# Varying an antibody Fv against TusB

The target is the sulfurtransferase complex subunit TusB from Oceanospirillaceae. All structures and shifts in binding described here are computed, and none has been measured.

Target sequence: MSKTLHTLNTSPSDSSTLAQCLATLSDDDVLLLIEDGVYLTLPAHRDKLPDTVKLHALAVDLEARGIQETGKIIAITDPEFVNLTLSCDRVVSWF

Starting Fv: VH: QVQLVQSGAEVKKPGASVKVSCKAFGYIFTYYFIHWVRQAPGQGLEWVGWINPSSGITNYAQKFQGRVTMTRDTSISTAYMELSRLRSDDTAVYYCARQDLRRNAFDIWGQGTMVTVSS VL: DIQMTQSPSSVSASVGDRVTIACRASESILRTLNWYQQRPGKAPQLLIYAVNQLQSGVPSRFSGSGSGTDFTLTINSLQPEDFATYYCQQLFIKSSTFGGGTKLEIK

Predicted starting complex, target first:
């Protein structure tokens, strides 16, 4: 099965884009939150994601927004983003 | 500020090799894939492959397997594409382009390098 | 391998016209469709990414639409600087394919 890296950059208030992304996500896929999408890591928005989805978030975007990492968030650097991309067959960007 | 600058035009005979350089300015070279795309005179764009400058890992279009080698030198932020056993139908402008992973598109292109293969 | 079929191959139009260019993928490419503009003698430039997102600095008269296999670039109120060749692109990690191009001539 092909493995897709999904990047999501829209704020939690855009429920339509998030819903489309989650509906497209398959078991082997990876979800990476970037830009305003990193607000989904905040406790107030946790109910918008399935409990089984591990949160990857781009570290530079967390830092720029003053968001502190908490235990279940996998913060990744820009070089790690490149490596994560290589582990997948394609990237789908959600705006 | 952000740009890719390529080496100058080349004229080659069939059977020779050519090596084109692509120097990156204004961004962190190892954070982006570099793709190579060629365009024969009067023709469309043809994808050749990519290199990850951080690791040196490459991926080539099937058509070019065995004839193309992509390398880089991170100390001078430069990518290279070498094409061997040149034929007249390799005559083209060769572009390098940066892939923006956030947008999944080629957001910065080099100016192109004309490679002419003639007897 | 994914084939990208672009039509028409060329079109002539007047300043102020609306022009539509089509791009079809041989299989679903989801949202991985980009458009590039190439002016004569110049390198291609990114115009639209992810089907319908305008690159910074691109005028709002350009728009993109479509999903899955069928995609469209639209230019509203054509300007003299818009004469160029336009390419669609599918971009996966393991491969990329460009459409054959559409040459737009302004009369």
């Amino acid at each position: 099965m092909s493995k897709t890296l999904h990047t999501l950059n829209t704020s939690p208030s855009d429920s339509s884009t998030l819903a489309q992304c989650l509906a497209t996500l398959s078991d082997d896929d990876v979800l990476l939150l970037i830009e305003d999408g990193v607000y989904l890591t905040l406790p107030a928005h946790r109910d918008k994601l399935p409990d089984t989805v591990k949160l990857h978030a781009l570290a530079v975007d967390l830092e720029a927004r003053g968001i502190q990492e908490t235990g279940k968030i996998i913060a990744i650097t820009d070089p790690e983003f490149v490596n994560l991309t290589l582990s997948c067959d394609r990237v789908v960007s959600w705006f | 500020q952000v740009q890719l600058v390529q080496s100058g035009a080349e004229v080659k005979k069939p059977g020779a090799s050519v090596k084109v350089s692509c120097k990156a300015f204004g961004y962190i070279f190892t954070y982006y894939f570099i793709h190579w795309v060629r365009q024969a005179p009067g023709q469309g764009l043809e994808w050749v492959g990519w290199i990850n400058p951080s690791s040196g890992i490459t991926n080539y279009a099937q058509k070019f397997q065995g004839r193309v080698t992509m390398t880089r030198d991170t100390s001078i932020s430069t990518a290279y594409m070498e094409l061997s056993r040149l034929r007249s139908d390799d005559t083209a402008v060769y572009y390098c382009a940066r892939q923006d992973l956030r947008r999944n598109a080629f957001d910065i292109w080099g100016q192109g390098t004309m490679v002419t293969v003639s007897s | 391998d994914i084939q990208m079929t672009q039509s028409p191959s060329s079109v002539s139009a007047s300043v102020g016209d609306r022009v539509t260019i089509a791009c079809r993928a041989s299989e679903s490419i989801l949202r991985t469709l980009n458009w590039y503009q190439q002016r004569p003698g110049k390198a291609p430039q990114l115009l639209i990414y992810a089907v319908n997102q305008l690159q910074s600095g691109v005028p709002s008269r350009f728009s993109g639409s479509g999903s899955g296999t069928d995609f469209t670039l639209t230019i509203n109120s054509l300007q003299p600087e818009d004469f160029a060749t336009y390419y669609c692109q599918q971009l996966f990690i393991k491969s990329s394919t460009f459409g054959g191009g559409t040459k737009l001539e302004i009369k």

Numbering runs sequentially along each chain, without an antibody numbering scheme.

In the starting design, heavy-chain Y31, F33, W50 and L101 cover the target helix running from D78 to L86. In CDR-H3, heavy-chain R102 forms salt bridges with target E35 and D61, and heavy-chain R103 also pairs with E35. The light chain follows the target's last strand, with CDR-L3 at D89 and R90, CDR-L1 at V92 and W94, and CDR-L2 at the terminal F95.

## 1. Heavy-chain L101G and R102H, light-chain Y49I

Computed binding falls sharply from that of the starting design. Heavy-chain L101 loses the side chain that lies against target F81, V82 and T85, and histidine is a poor substitute for a salt-bridging arginine. Light-chain Y49 gives up its ring beside target F95. The variant cannot be placed reliably, so its new contacts are unknown.

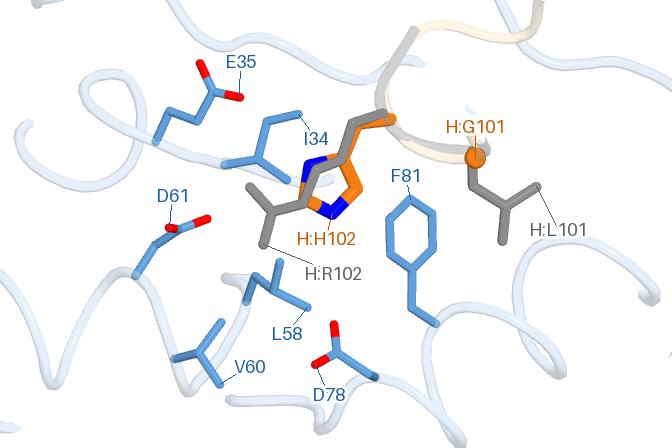
Heavy-chain R102H and L101G, with old side chains in gray, new ones in orange, and target residues including E35, D61 and F81 in blue. Only one of the repeated predictions is pictured each time, with dashes for its possible hydrogen bonds; only those that persist from model to model count as bonds in the text.

## 2. Heavy-chain Y31I and N52W

Predicted binding is essentially unchanged. The tryptophan in CDR-H2 rests on target V82 and L86, which asparagine only grazes, but the isoleucine in CDR-H1 loses tyrosine's contacts with target D78 and P79. Some packing on target T85 also goes. Gains and losses may cancel, and the starting design stays.

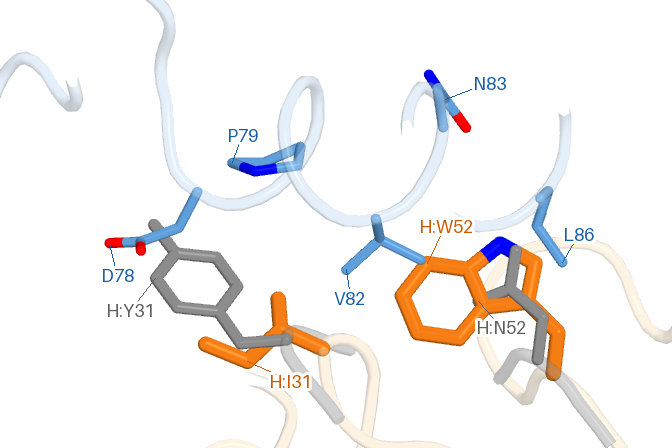
Heavy-chain N52W and Y31I beside target D78, P79, V82, N83 and L86.

## 3. Heavy-chain W50L and L101W

This pair is predicted to destabilize the complex severely. It removes a broad ring from target L86 and introduces one where leucine fits against target F81, V82 and T85. Lost cover and crowding are both plausible, though there is no trustworthy pose to check.

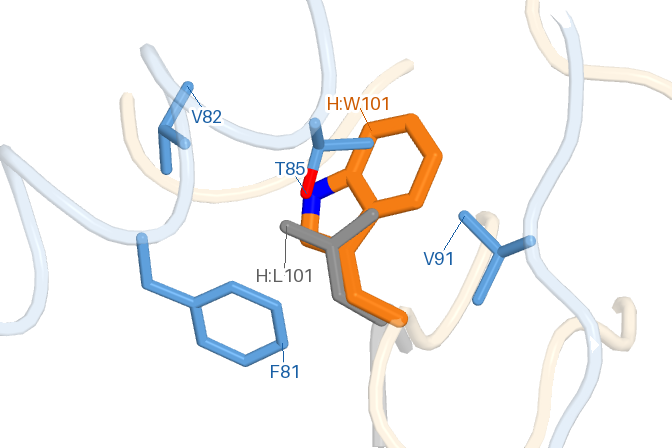
Heavy-chain L101W with target F81, V82, T85 and V91.

## 4. Heavy-chain T30Y, W50V and L101W

Again computed binding drops steeply, and the model settles on no dependable arrangement. Heavy-chain T30 only brushes target V82 to begin with. Variants 3 and 4 both shrink heavy-chain W50 and enlarge L101, which casts suspicion on that combination without separating its parts.

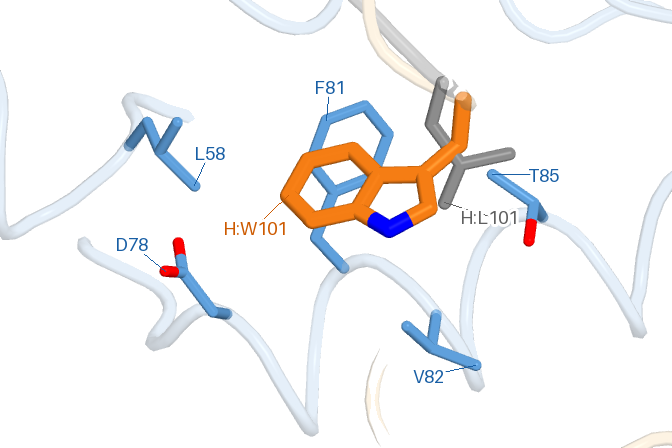
Heavy-chain L101W near target L58, D78, F81, V82 and T85.

## 5. Heavy-chain F33Y and R102W

The prediction is a much less stable complex. Tyrosine adds a hydroxyl to a ring lying on the largely nonpolar patch of target V82, T85 and L86. Tryptophan removes the charge that pairs with target E35 and D61. Either could be costly, and the new pose is too uncertain to interpret.

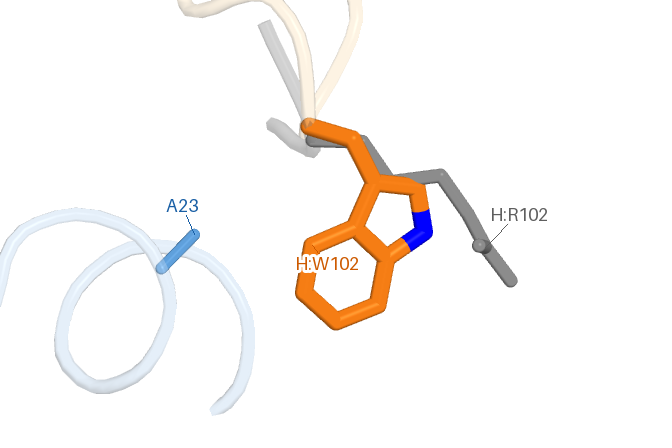
Heavy-chain R102W near target A23, with the old binder laid onto the new pose.

## 6. Heavy-chain L101A and R103G

Computed binding goes far down, leaving the starting design as the best design so far. Alanine has less reach toward the target helix, and glycine cannot replace arginine's salt bridge to target E35 or its packing on F95. These are likely costs, although no reliable bound structure emerges.

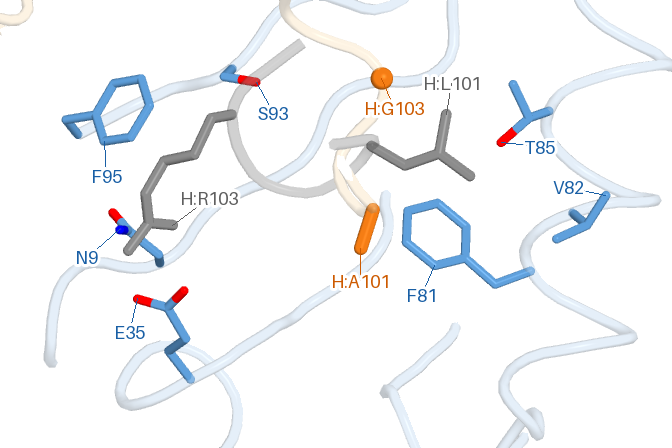
Heavy-chain L101A and R103G with target residues including E35, F81, V82 and F95.

## 7. Light-chain V51A, Q55H and F92W

Together these changes are predicted to stabilize the complex, and all are carried forward. Light-chain positions 51 and 55 make no lasting target contact before or after, while tryptophan lies against target R90 as phenylalanine does.

The differences appear nearby. Light-chain R31 gains a hydrogen bond to target Q20, light-chain I93 reaches target C88, and light-chain T32 replaces heavy-chain N104 in bonding to the backbone of target V91. The light chain may sit better, but no single change can be credited.

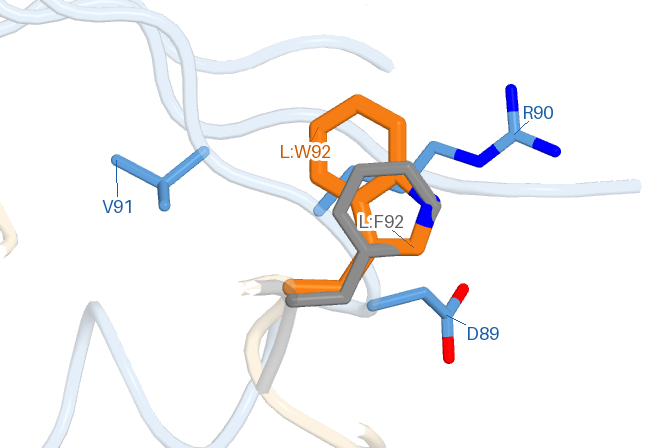
Light-chain F92W beside target D89, R90 and V91.

## 8. Light-chain A51V and W92Y

Against the new best design so far, computed binding goes down. Tyrosine keeps the packing on target R90 and adds a hydrogen bond to it, and the heavy chain gains bonds to target V91 and S93. However, light-chain R31 and T32 lose their bonds to target Q20 and V91, which may matter more. Neither change is kept.

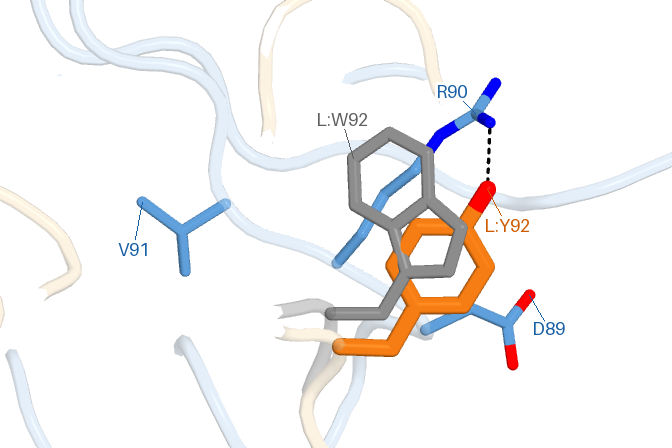
Light-chain W92Y beside target D89, R90 and V91.

## 9. Light-chain T32M and I93M

The predicted stability of the complex holds about level, and the variant is set aside. Light-chain M32 trades the hydrogen bond to target V91 for packing on V92 and S93. Light-chain M93 loses isoleucine's broad contact and its backbone bond to target D89. New nonpolar contact, including light-chain W92 on target V92, may compensate.

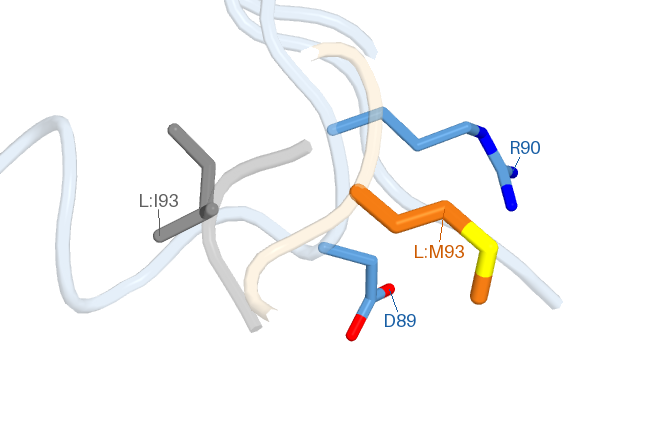
Light-chain I93M near target D89 and R90, with the old binder superimposed on the new pose.

## 10. Heavy-chain R103L and N104V

A large fall in computed binding follows. Leucine cannot form arginine's salt bridge to target E35 and only skims F95. Valine preserves asparagine's packing on target V91, but light-chain T32 and I93 lose contacts with that residue. The missing charge is a likely cause, though it is not tested alone.

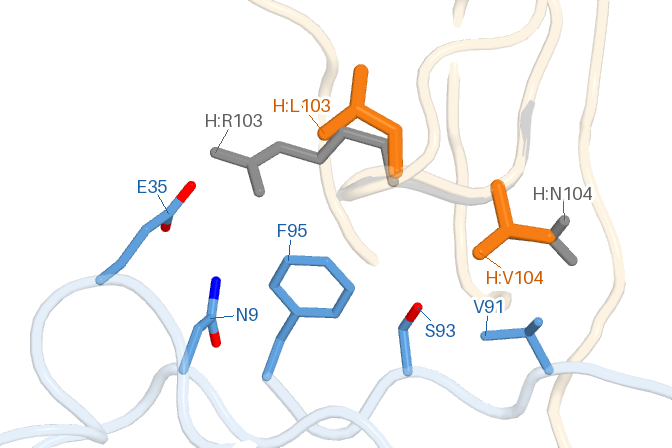
Heavy-chain R103L and N104V with target N9, E35, V91, S93 and F95.

## 11. Light-chain L30Q and A50F

These changes are predicted to destabilize the complex greatly. Polar glutamine gives up most of leucine's contact with target T24 and V92. Phenylalanine extends alanine's contact from target F95 to V92 and S93, yet light-chain R31 loses target Q20 and W94, and light-chain T32 loses its hydrogen bond. The larger ring may be displacing CDR-L1.

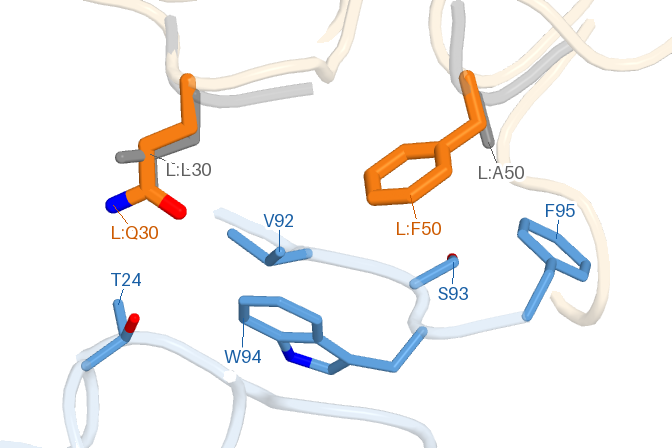
Light-chain A50F and L30Q with target T24 and V92 through F95.

## 12. Light-chain W92F and I93R

Computed binding goes up, making this the best design so far. The restored phenylalanine keeps contact with target R90, reaches V92 and forms a backbone-to-backbone hydrogen bond with V91. Light-chain K94 gains a bond to the backbone of target L86.

The arginine loses isoleucine's packing and backbone bond and sits near the like charge of target R90, so its own contacts do not explain the gain. A shift of CDR-L3 along the target backbone might.

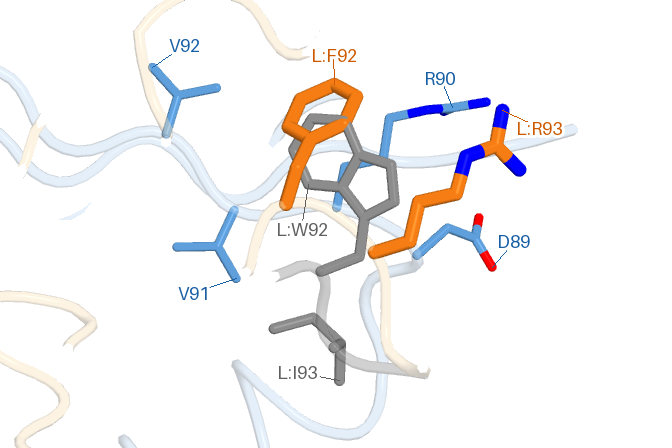
Light-chain I93R and W92F near target D89 through V92, with the old binder overlaid on the new pose.

## 13. Light-chain R31E and F92W

The modelled complex is strongly destabilized. Glutamate retains none of arginine's contacts with target Q20, V92 and W94, and neighboring light-chain T32 loses its bond to target V91. Tryptophan makes the same contacts as phenylalanine and is tolerated in variant 7, so the charge reversal is the likelier cause.

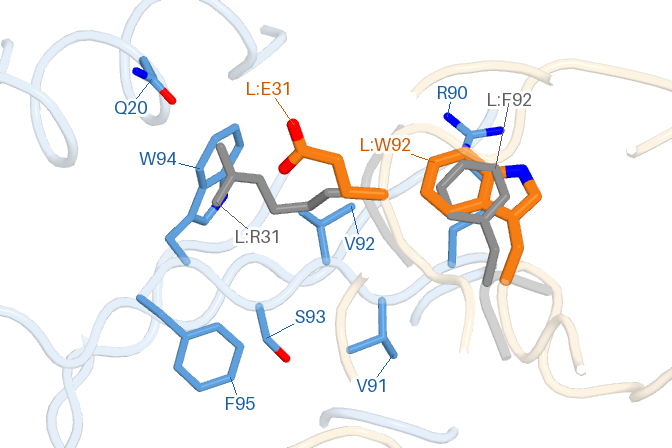
Light-chain F92W and R31E with target residues including Q20, R90, V92 and W94.

## 14. Heavy-chain R102I and light-chain L30M

Computed binding declines by a wide margin, so variant 12 stands. Isoleucine touches target I34 as arginine does and adds E35, while methionine keeps leucine's contacts with target T24 and V92. Heavy-chain R103 comes off target F95, but the contacts hardly explain so large a drop. Removing a positive charge near target E35 and D61 may contribute, although heavy-chain R102 shows no salt bridge in variant 12.

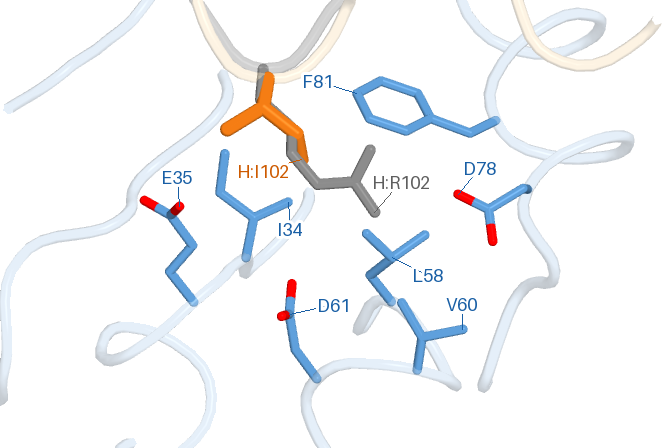
Heavy-chain R102I among target residues including I34, E35 and D61.

## 15. Heavy-chain N52A and light-chain L30I

The pair is predicted to stabilize the complex, and both changes are kept. Alanine settles against target L86, which the polar asparagine scarcely meets. Isoleucine holds target T24 and V92 and adds W94. Elsewhere, light-chain K94 gains a bond to the backbone of target C88, while heavy-chain L101 leaves target T85. A closer nonpolar fit at either changed site could account for the gain.

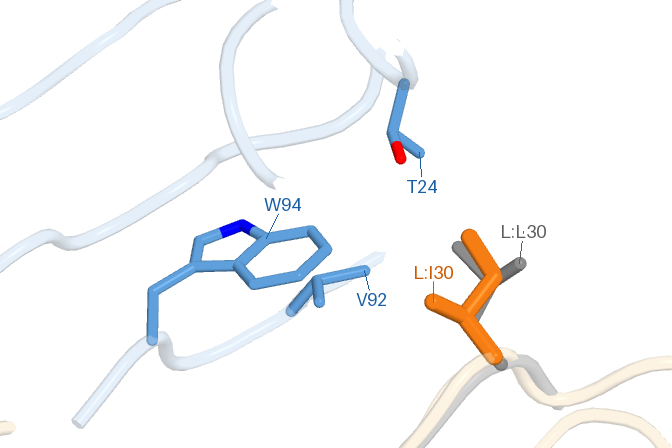
Light-chain L30I against target T24, V92 and W94.

## The resulting design

Variant 15 is the best overall, with a confidently modelled interface and computed binding far above the start. It carries heavy-chain N52A and light-chain L30I, V51A, Q55H and I93R.

Final Fv: VH: QVQLVQSGAEVKKPGASVKVSCKAFGYIFTYYFIHWVRQAPGQGLEWVGWIAPSSGITNYAQKFQGRVTMTRDTSISTAYMELSRLRSDDTAVYYCARQDLRRNAFDIWGQGTMVTVSS VL: DIQMTQSPSSVSASVGDRVTIACRASESIIRTLNWYQQRPGKAPQLLIYAANQLHSGVPSRFSGSGSGTDFTLTINSLQPEDFATYYCQQLFRKSSTFGGGTKLEIK

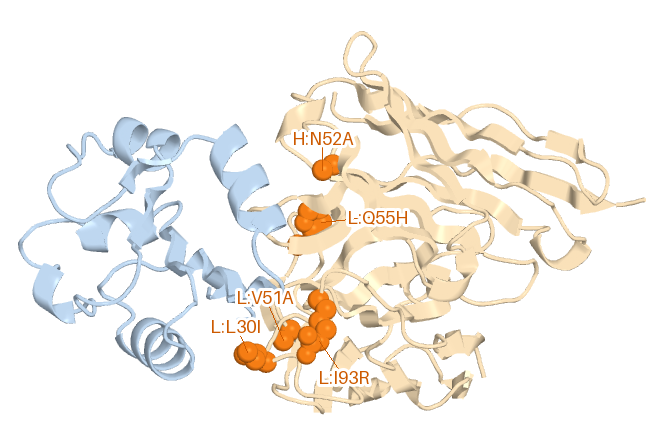
The whole final complex, with the target in pale blue, the binder in pale orange and side chains that differ from the start as orange spheres.

## What this target wants from a binder

On the target helix around F81, V82 and L86, the predictions favor nonpolar side chains: aromatic heavy-chain F33 and W50, mid-sized L101 and small A52. Beside target E35 and D61, they favor the positive charges of heavy-chain R102 and R103.

Along the target's last strand, they favor packing combined with hydrogen bonds. Light-chain I30 and R31 cover target V92 and W94, with the arginine also bonding to Q20. Light-chain F92 lays a ring against target R90, and light-chain T32, F92 and K94 bond to the target backbone. Light-chain position 93 accepts quite different side chains.

The predictions argue against removing either CDR-H3 arginine, resizing heavy-chain L101 or shrinking heavy-chain W50. In the light chain, they disfavor a polar residue at 30, an acid at 31 and bulk at 50. Every variant combines changes, so these preferences for single positions remain inferences.